User: The target is replication factor A protein 3 from the fungus Gymnopilus dilepis, or possibly one domain of it, and the binder is a 73-residue minibinder.

Target sequence: MSQVQSLEKSTRVNASMLPLFKGKMVRLTGKVVQVDKENGVFIVEASDGGQVAVLDNKNVTVKDPIVEVIGKVIEDNCISMATCVNMGCDLDLKLVNDVVNLIHDPRFFGKIF

Starting binder: NNYNFLEGLSEEEKREELEKLVDSAYEEMGLKKMSKKKLRQLKELLVSTFMDAKEPTMEEAKMAIMEMVKGLQ

Folding the sequences together gives this model.
Amino acid sequence: MSQVQSLEKSTRVNASMLPLFKGKMVRLTGKVVQVDKENGVFIVEASDGGQVAVLDNKNVTVKDPIVEVIGKVIEDNCISMATCVNMGCDLDLKLVNDVVNLIHDPRFFGKIF
Amino acid sequence: NNYNFLEGLSEEEKREELEKLVDSAYEEMGLKKMSKKKLRQLKELLVSTFMDAKEPTMEEAKMAIMEMVKGLQ
Repeated sequence: MSQVQSLEKSTRVNASMLPLFKGKMVRLTGKVVQVDKENGVFIVEASDGGQVAVLDNKNVTVKDPIVEVIGKVIEDNCISMATCVNMGCDLDLKLVNDVVNLIHDPRFFGKIF
Repeated sequence: NNYNFLEGLSEEEKREELEKLVDSAYEEMGLKKMSKKKLRQLKELLVSTFMDAKEPTMEEAKMAIMEMVKGLQ
């Protein structure tokens, strides 16, 4: 039986939050800093500066310096990628991080989000 | 109890309603300290964020948007 509910929703996070989301679908925006096509892995510097390993078994072509990774957290600093969205080269990552932090503010998280 | 103003809308309709709500919040706040580029990027982030929100009323969503924008000025 498929888990439709958990696969359709992803929580926006930065790198520091990943340990809290093990086994869950997340959405993480950051800058691609390293690509290892032979091993199907690339490294993203998240909006908070933390480095995150992304497992890409589909060999998706990473075209833009900035991407949004949607996938399941499998380790404290590792996401198993479901989708990668190209985000261009001029997205303000500080702005992204500020929004991510606000999403997790207790006023909103667990209520609106 | 909870009223979701986006209930029953298609994905495109939800996006349109959220875009209007962000525009309304921007107008009410008079955002003169942020560039047009930054405001555009923030709008896209807010709309994407609220697409997955849990059953907000329009008032709850607008208040949250305004609080988020206020913290970013």

What is the site like?

Model: The target offers a helix bearing Leu95, Val96, Val99, Leu102 and Ile103, followed by a loop with Phe108, Ile112 and Phe113. Its charged Arg12, Asp90, Asp92, Asp98 and Arg107 border this hydrophobic surface. The binder docks through its second and third helices and the loop between them. All structures and binding effects here come from computer modelling, not measurement.

User: What happens with lysine in place of the binder's Gln41, tryptophan in place of Ser48, tyrosine in place of Glu67 and arginine in place of Leu72?

Model: Predicted affinity decreases sharply. Lys41 loses glutamine's hydrogen bonds to the target backbone at Asp90 and Asp92. Trp48 trades a hydrogen bond to the target's Arg12 for packing, and Tyr67 gives up the salt bridge to its Arg107. Arg72 pairs with the target's Asp98, apparently without compensating. The starting design remains the current lead.

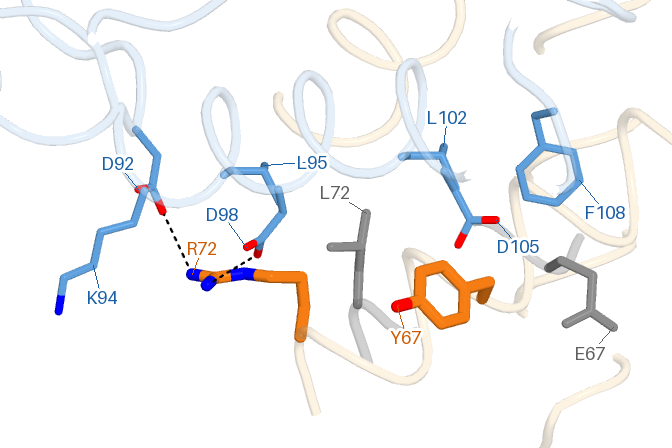
Arginine in place of Leu72 and tyrosine in place of Glu67 near the target's Asp98, Leu102 and Phe108, with old side chains gray, new ones orange and target residues blue. Only one of the repeated predictions is pictured each time, with dashes for its possible hydrogen bonds; the text goes by what most predictions agree on, which may be fewer bonds.

User: And asparagine in place of Ser48, with valine in place of Phe50?

Model: This pair is predicted to impair binding greatly. Asn48 only grazes the target's Arg12. Phe50 rests against the target's Ile112 and Phe113, which the shorter valine seems unable to reach, and the binder's Lys54 also stops packing there.

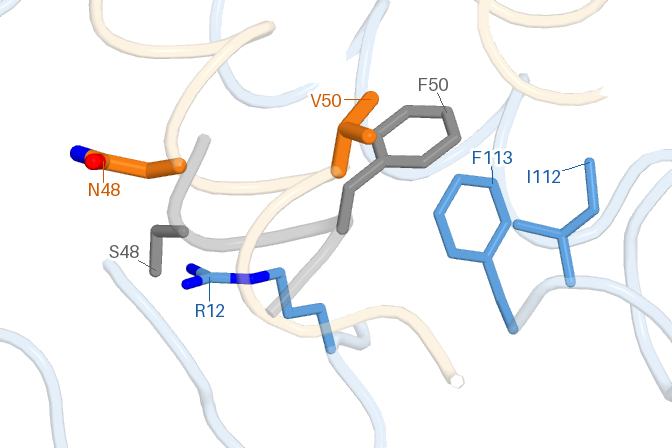
Valine in place of Phe50 and asparagine in place of Ser48, with the target's Arg12, Ile112 and Phe113.

User: What about glutamate in place of Lys38, leucine in place of Phe50, glycine in place of Asp52 and lysine in place of Met68?

Model: Predicted affinity decreases steeply. The complex cannot be modelled reliably, so the new contacts are unknown. Met68 normally nestles among the target's Leu102, Phe108 and Phe113, where burying a charge would plausibly be costly.

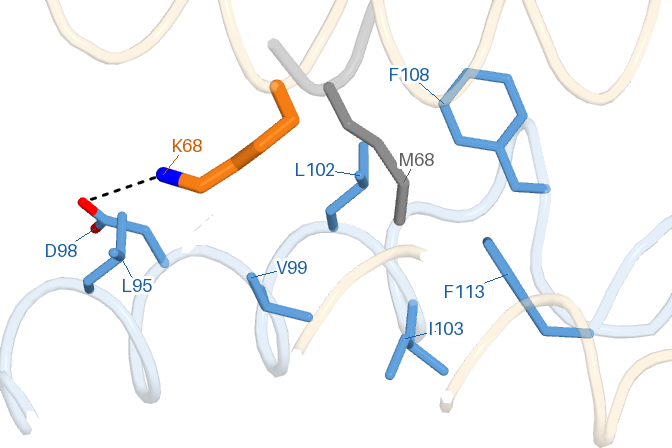
Lysine in place of Met68, with the target's Leu102, Phe108 and Phe113.

User: Suppose there is isoleucine in place of Phe50 and glutamate in place of Ala53?

Model: The variant is predicted to impair binding severely. Both original residues lie against the target's Ile112 and Phe113, while their replacements merely brush Phe113. The binder's Lys54 also loses its backbone hydrogen bond to Ile112, suggesting a loosened loop.

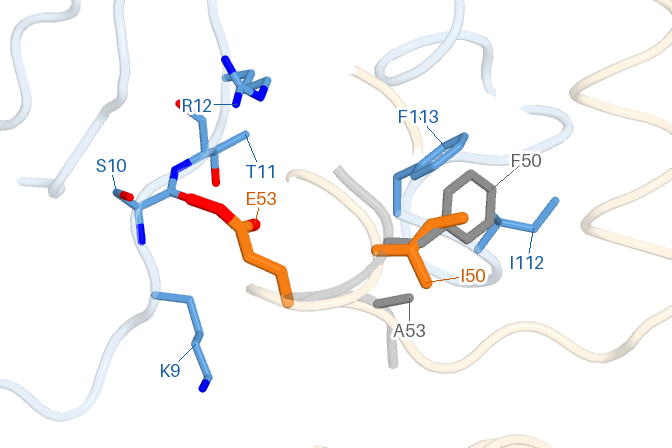
Glutamate in place of Ala53 and isoleucine in place of Phe50, near the target's Lys9, Ile112 and Phe113.

User: How about asparagine in place of Ser48, valine in place of Glu60, leucine in place of Glu67 and tryptophan in place of Leu72?

Model: There is a large decrease in predicted affinity. Val60 gains packing on the target's Ile112, and Leu67 on its Leu102. However, the polar links to the target's Arg12 and Arg107 disappear, and Trp72 finds no stable partner. Added hydrophobicity alone seems insufficient.

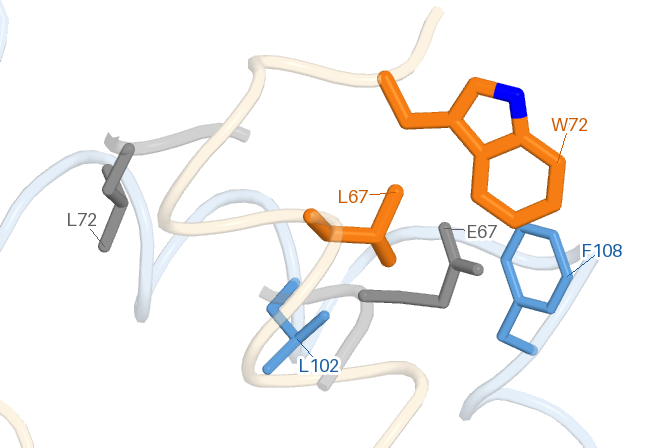
Tryptophan in place of Leu72 and leucine in place of Glu67 near the target's Leu102 and Phe108, with the old binder overlaid on the new pose.

User: What of glutamine in place of Leu45, alanine in place of both Lys54 and Glu67, and isoleucine in place of Leu72?

Model: Predicted affinity decreases. Leu45 spans the target's Leu95, Val96 and Val99, whereas polar glutamine keeps only Val96. Ala54 retains the backbone hydrogen bond without the packing, and Ala67 cannot form a salt bridge. Ile72 touches more of the target helix, apparently too little to offset this.

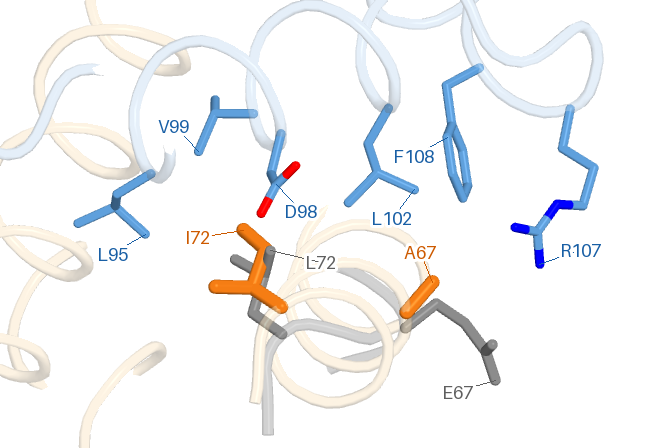
Isoleucine in place of Leu72 and alanine in place of Glu67, with the target's Leu95, Val99, Leu102 and Arg107.

User: And glutamate in place of Gln41, aspartate in place of Glu67, and tyrosine in place of both Glu60 and Leu72?

Model: These replacements are predicted to impair binding. Glu41 brings negative charge beside the target's Asp90, which loses its salt bridge with the binder's Lys37, so repulsion may contribute. Asp67 still pairs with the target's Arg107 but leaves Phe108. Tyr60 packs against the target's Lys111 and Ile112, while Tyr72 hydrogen bonds to its Asp98 and leaves Leu102.

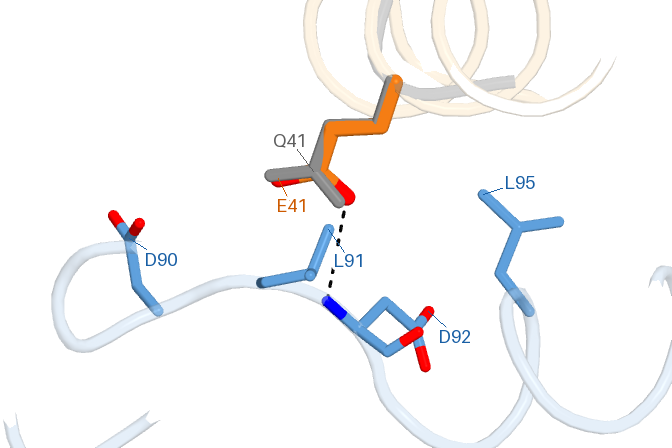
Glutamate in place of Gln41, beside the target's Asp90, Leu91 and Asp92.

User: What follows from glutamate in place of Ala53 and glutamine in place of Leu72?

Model: Again, predicted affinity decreases. Gln72 exchanges packing on the target's Leu102 for a hydrogen bond to its Asp98. Glu53 loses alanine's close fit, and the Lys54 backbone bond to the target's Ile112 vanishes, as in the earlier Glu53 variant. Glutamate may suit this hydrophobic corner poorly.

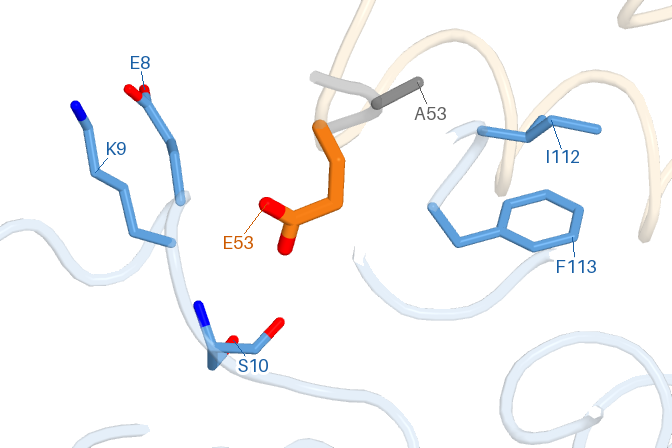
Glutamate in place of Ala53, near the target's Lys9, Ser10, Ile112 and Phe113.

User: Consider glutamate in place of Lys38, methionine in place of Leu42, tyrosine in place of Phe50 and leucine in place of Lys54.

Model: Together they are predicted to impair binding substantially. Met42, Tyr50 and Leu54 keep their predecessors' contacts. Glu38 loses lysine's packing on the target's Leu95 and sits near its like-charged Asp92. That repulsion is a possible cause, though it is not isolated.

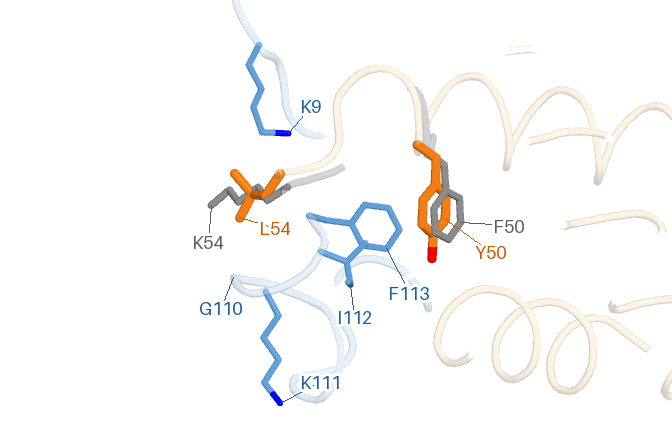
Leucine in place of Lys54 and tyrosine in place of Phe50, with the target's Ile112 and Phe113.

User: What about histidine in place of Ser48 and tryptophan in place of Thr49?

Model: Predicted affinity decreases greatly. His48 hydrogen bonds to the target's Glu68 instead of Arg12. Trp49 spreads across the target's Arg12, Val96, Val99, Val100 and Ile103, but loses threonine's contact with Phe113. Broader contact need not mean a better fit.

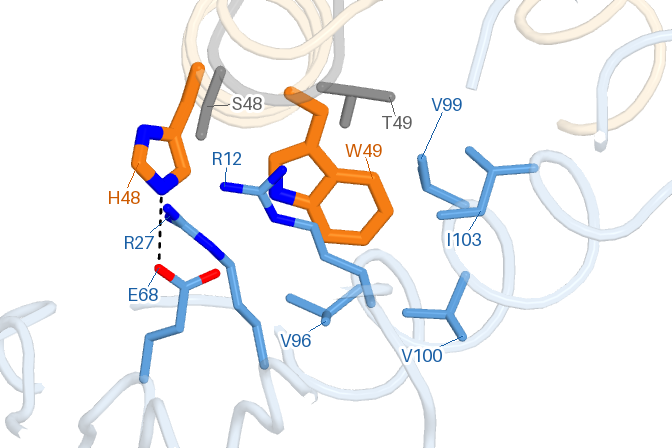
Tryptophan in place of Thr49 and histidine in place of Ser48, with the target's Arg12, Glu68, Val99 and Ile103.

User: And valine in place of Lys38, glycine in place of Gln41, phenylalanine in place of Leu42 and glutamate in place of Thr49?

Model: A large decrease in affinity is predicted. Glu49 gains a salt bridge to the target's Arg12, and Phe42 reaches its Val99. However, Gly41 loses glutamine's hydrogen bonds, and both Val38 and the binder's Leu45 lose their hold on the target's Leu95. Glycine may also destabilize the binder helix.

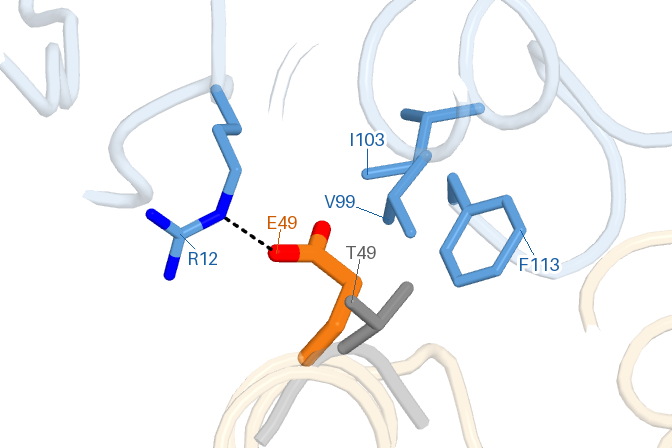
Glutamate in place of Thr49, with the target's Arg12, Ile103 and Phe113.

User: How does the design fare with tyrosine in place of Leu45 and arginine in place of Glu60?

Model: This variant is predicted to impair binding heavily. Arg60 gains packing on the target's Ile112, but Tyr45 loses its Leu95, and the binder's Gln41 lets go of the target's Asp92 backbone. The larger ring may disturb how the helices meet.

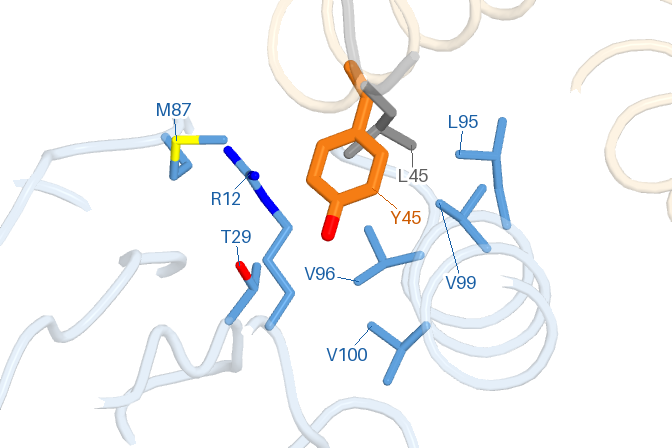
Tyrosine in place of Leu45, among the target's Leu95, Val96 and Val99.

User: What if there is aspartate in place of Gln41, tyrosine in place of both Leu45 and Thr49, and methionine in place of Ala53?

Model: Predicted affinity decreases sharply. Both tyrosines reach the target's Arg12, but Tyr45 again misses Leu95. Asp41 loses the bond to the target's Asp90 backbone, and Met53 only skims its Ile112. Crowding is a possible explanation.

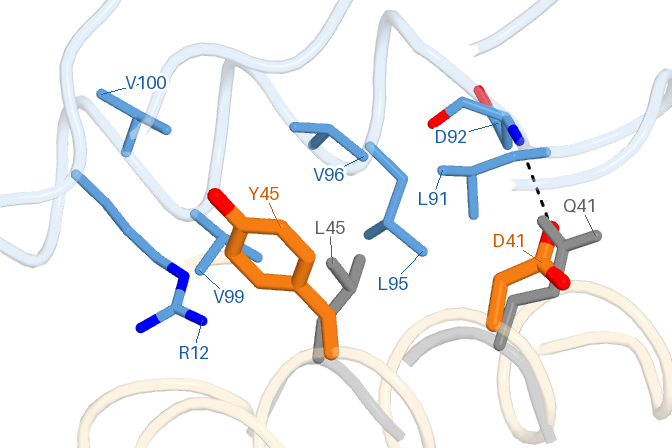
Tyrosine in place of Leu45 and aspartate in place of Gln41, with the target's Arg12, Asp92, Leu95 and Val96.

User: And methionine in place of Glu44, with alanine in place of Ser48?

Model: The pair is predicted to improve binding, and this variant becomes the current lead. Glu44 has no lasting target contact, while Met44 lightly touches the target's Met87 and Leu91. Ala48 gives up the hydrogen bond to its Arg12. These contacts hardly explain the gain, though alanine's preference for helices, or removing a charge near hydrophobic residues, could help.

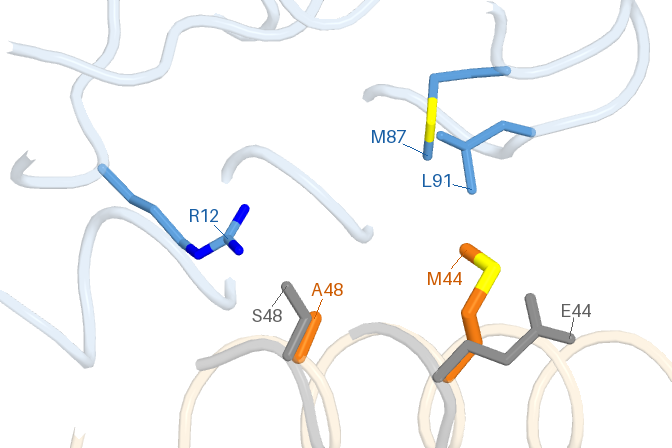
Alanine in place of Ser48 and methionine in place of Glu44, with the target's Arg12, Met87 and Leu91.

User: From there, what about proline in place of Ala48, glutamine in place of both Phe50 and Ala53, and asparagine in place of Lys54?

Model: Against the current lead, predicted affinity decreases steeply. Gln50 loses the target's Ile112, Gln53 loses its Phe113, and Asn54 shifts from both to the target's Lys111. Pro48 remains marginal at the interface but may distort the binder helix.

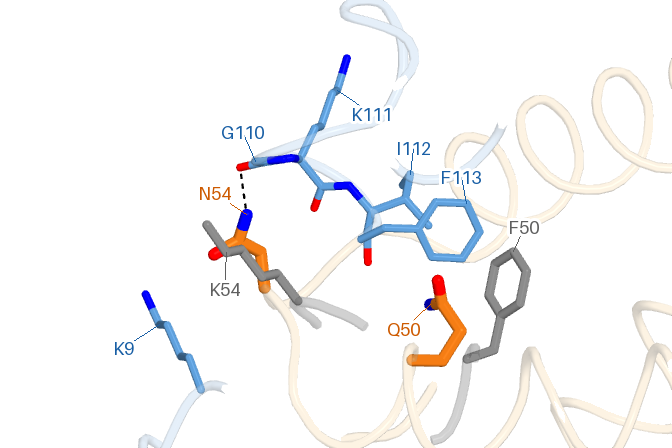
Asparagine in place of Lys54 and glutamine in place of Phe50, near the target's Lys111, Ile112 and Phe113.

User: What happens with alanine in place of both Thr49 and Gly71, proline in place of Glu55 and isoleucine in place of Pro56?

Model: Predicted affinity increases, so all these replacements carry into the current lead. Ala49 keeps threonine's packing on the target's Ile103 and Phe113, and Ala71 adds contact with its Leu102. Pro55 stays clear of the target, while Ile56 brushes its Ile112. The gain comes despite losing the salt bridge between the binder's Glu67 and the target's Arg107. Snugger packing and steadier helices are plausible reasons, but no single replacement can be credited.

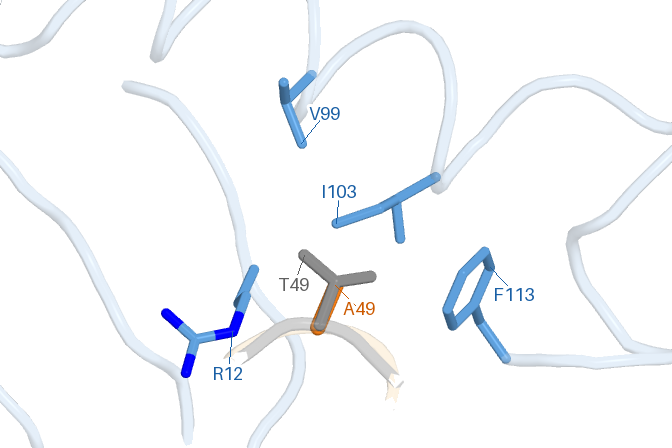
Alanine in place of Thr49, with the target's Val99, Ile103 and Phe113.

User: And methionine in place of Leu45, with alanine in place of Phe50?

Model: That is predicted to impair binding greatly. Met45 keeps leucine's contacts, but Ala50 loses the target's Phe113, and the binder's Lys54 loses its backbone bond and packing with the target's Ile112. The missing ring is the likelier cause.

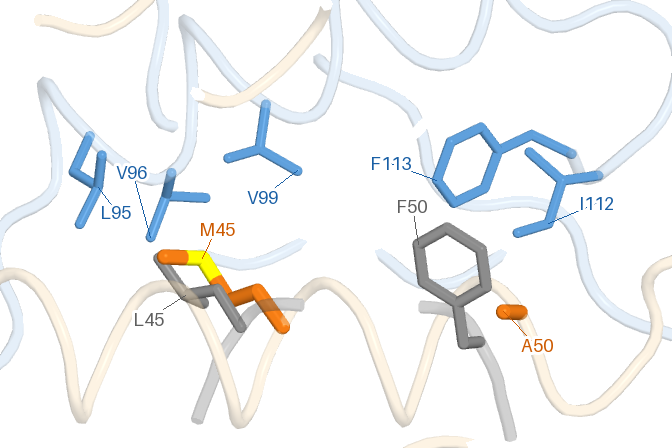
Methionine in place of Leu45 and alanine in place of Phe50, with the target's Leu95, Val99, Ile112 and Phe113.

User: Which design is best overall?

Model: The current lead, carrying Met44, Ala48, Ala49, Pro55, Ile56 and Ala71. Its predicted affinity is far above the starting design's, and its interface is modelled with confidence.

Final binder: NNYNFLEGLSEEEKREELEKLVDSAYEEMGLKKMSKKKLRQLKMLLVAAFMDAKPITMEEAKMAIMEMVKALQ

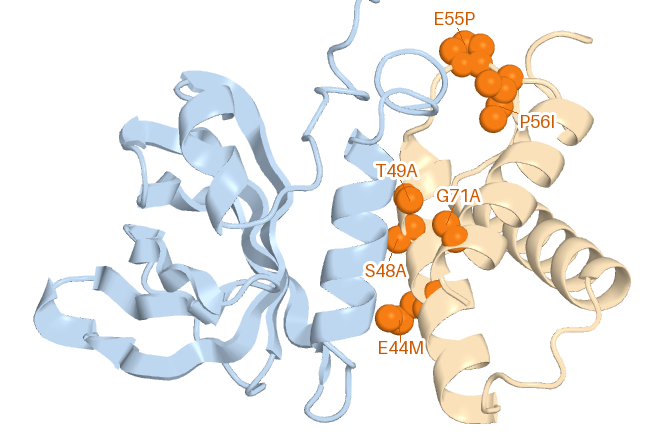
The final complex, with the target pale blue, the binder pale orange and side chains that differ from the start as orange spheres.

User: What does this target want from a binder?

Model: The predictions favor closely fitted hydrophobic side chains, though replacements always come in groups, so individual preferences are inferences. Binder Leu42 and Leu45 cover the target helix around Leu95, while Met68, Ala71 and Leu72 gather at its Leu102. Binder Ala64 and Met68 meet the target's Phe108, and Phe50 lies against its Ile112 and Phe113. Every variant replacing Phe50 has much lower predicted affinity. Small alanines suit binder positions 48, 49 and 53.

The favored polar anchors are binder Lys37 pairing with the target's Asp90, neutral Gln41 bonding to the target backbone at Asp90 and Asp92, and the Lys54 backbone bonding to the target's Ile112. Ser48's hydrogen bond and Glu67's salt bridge appear dispensable.

The predictions argue against acidic residues at binder positions 38, 41 and 53, bulky rings at 45, 48 and 49, a charge at 68, and proline or glycine within the second helix.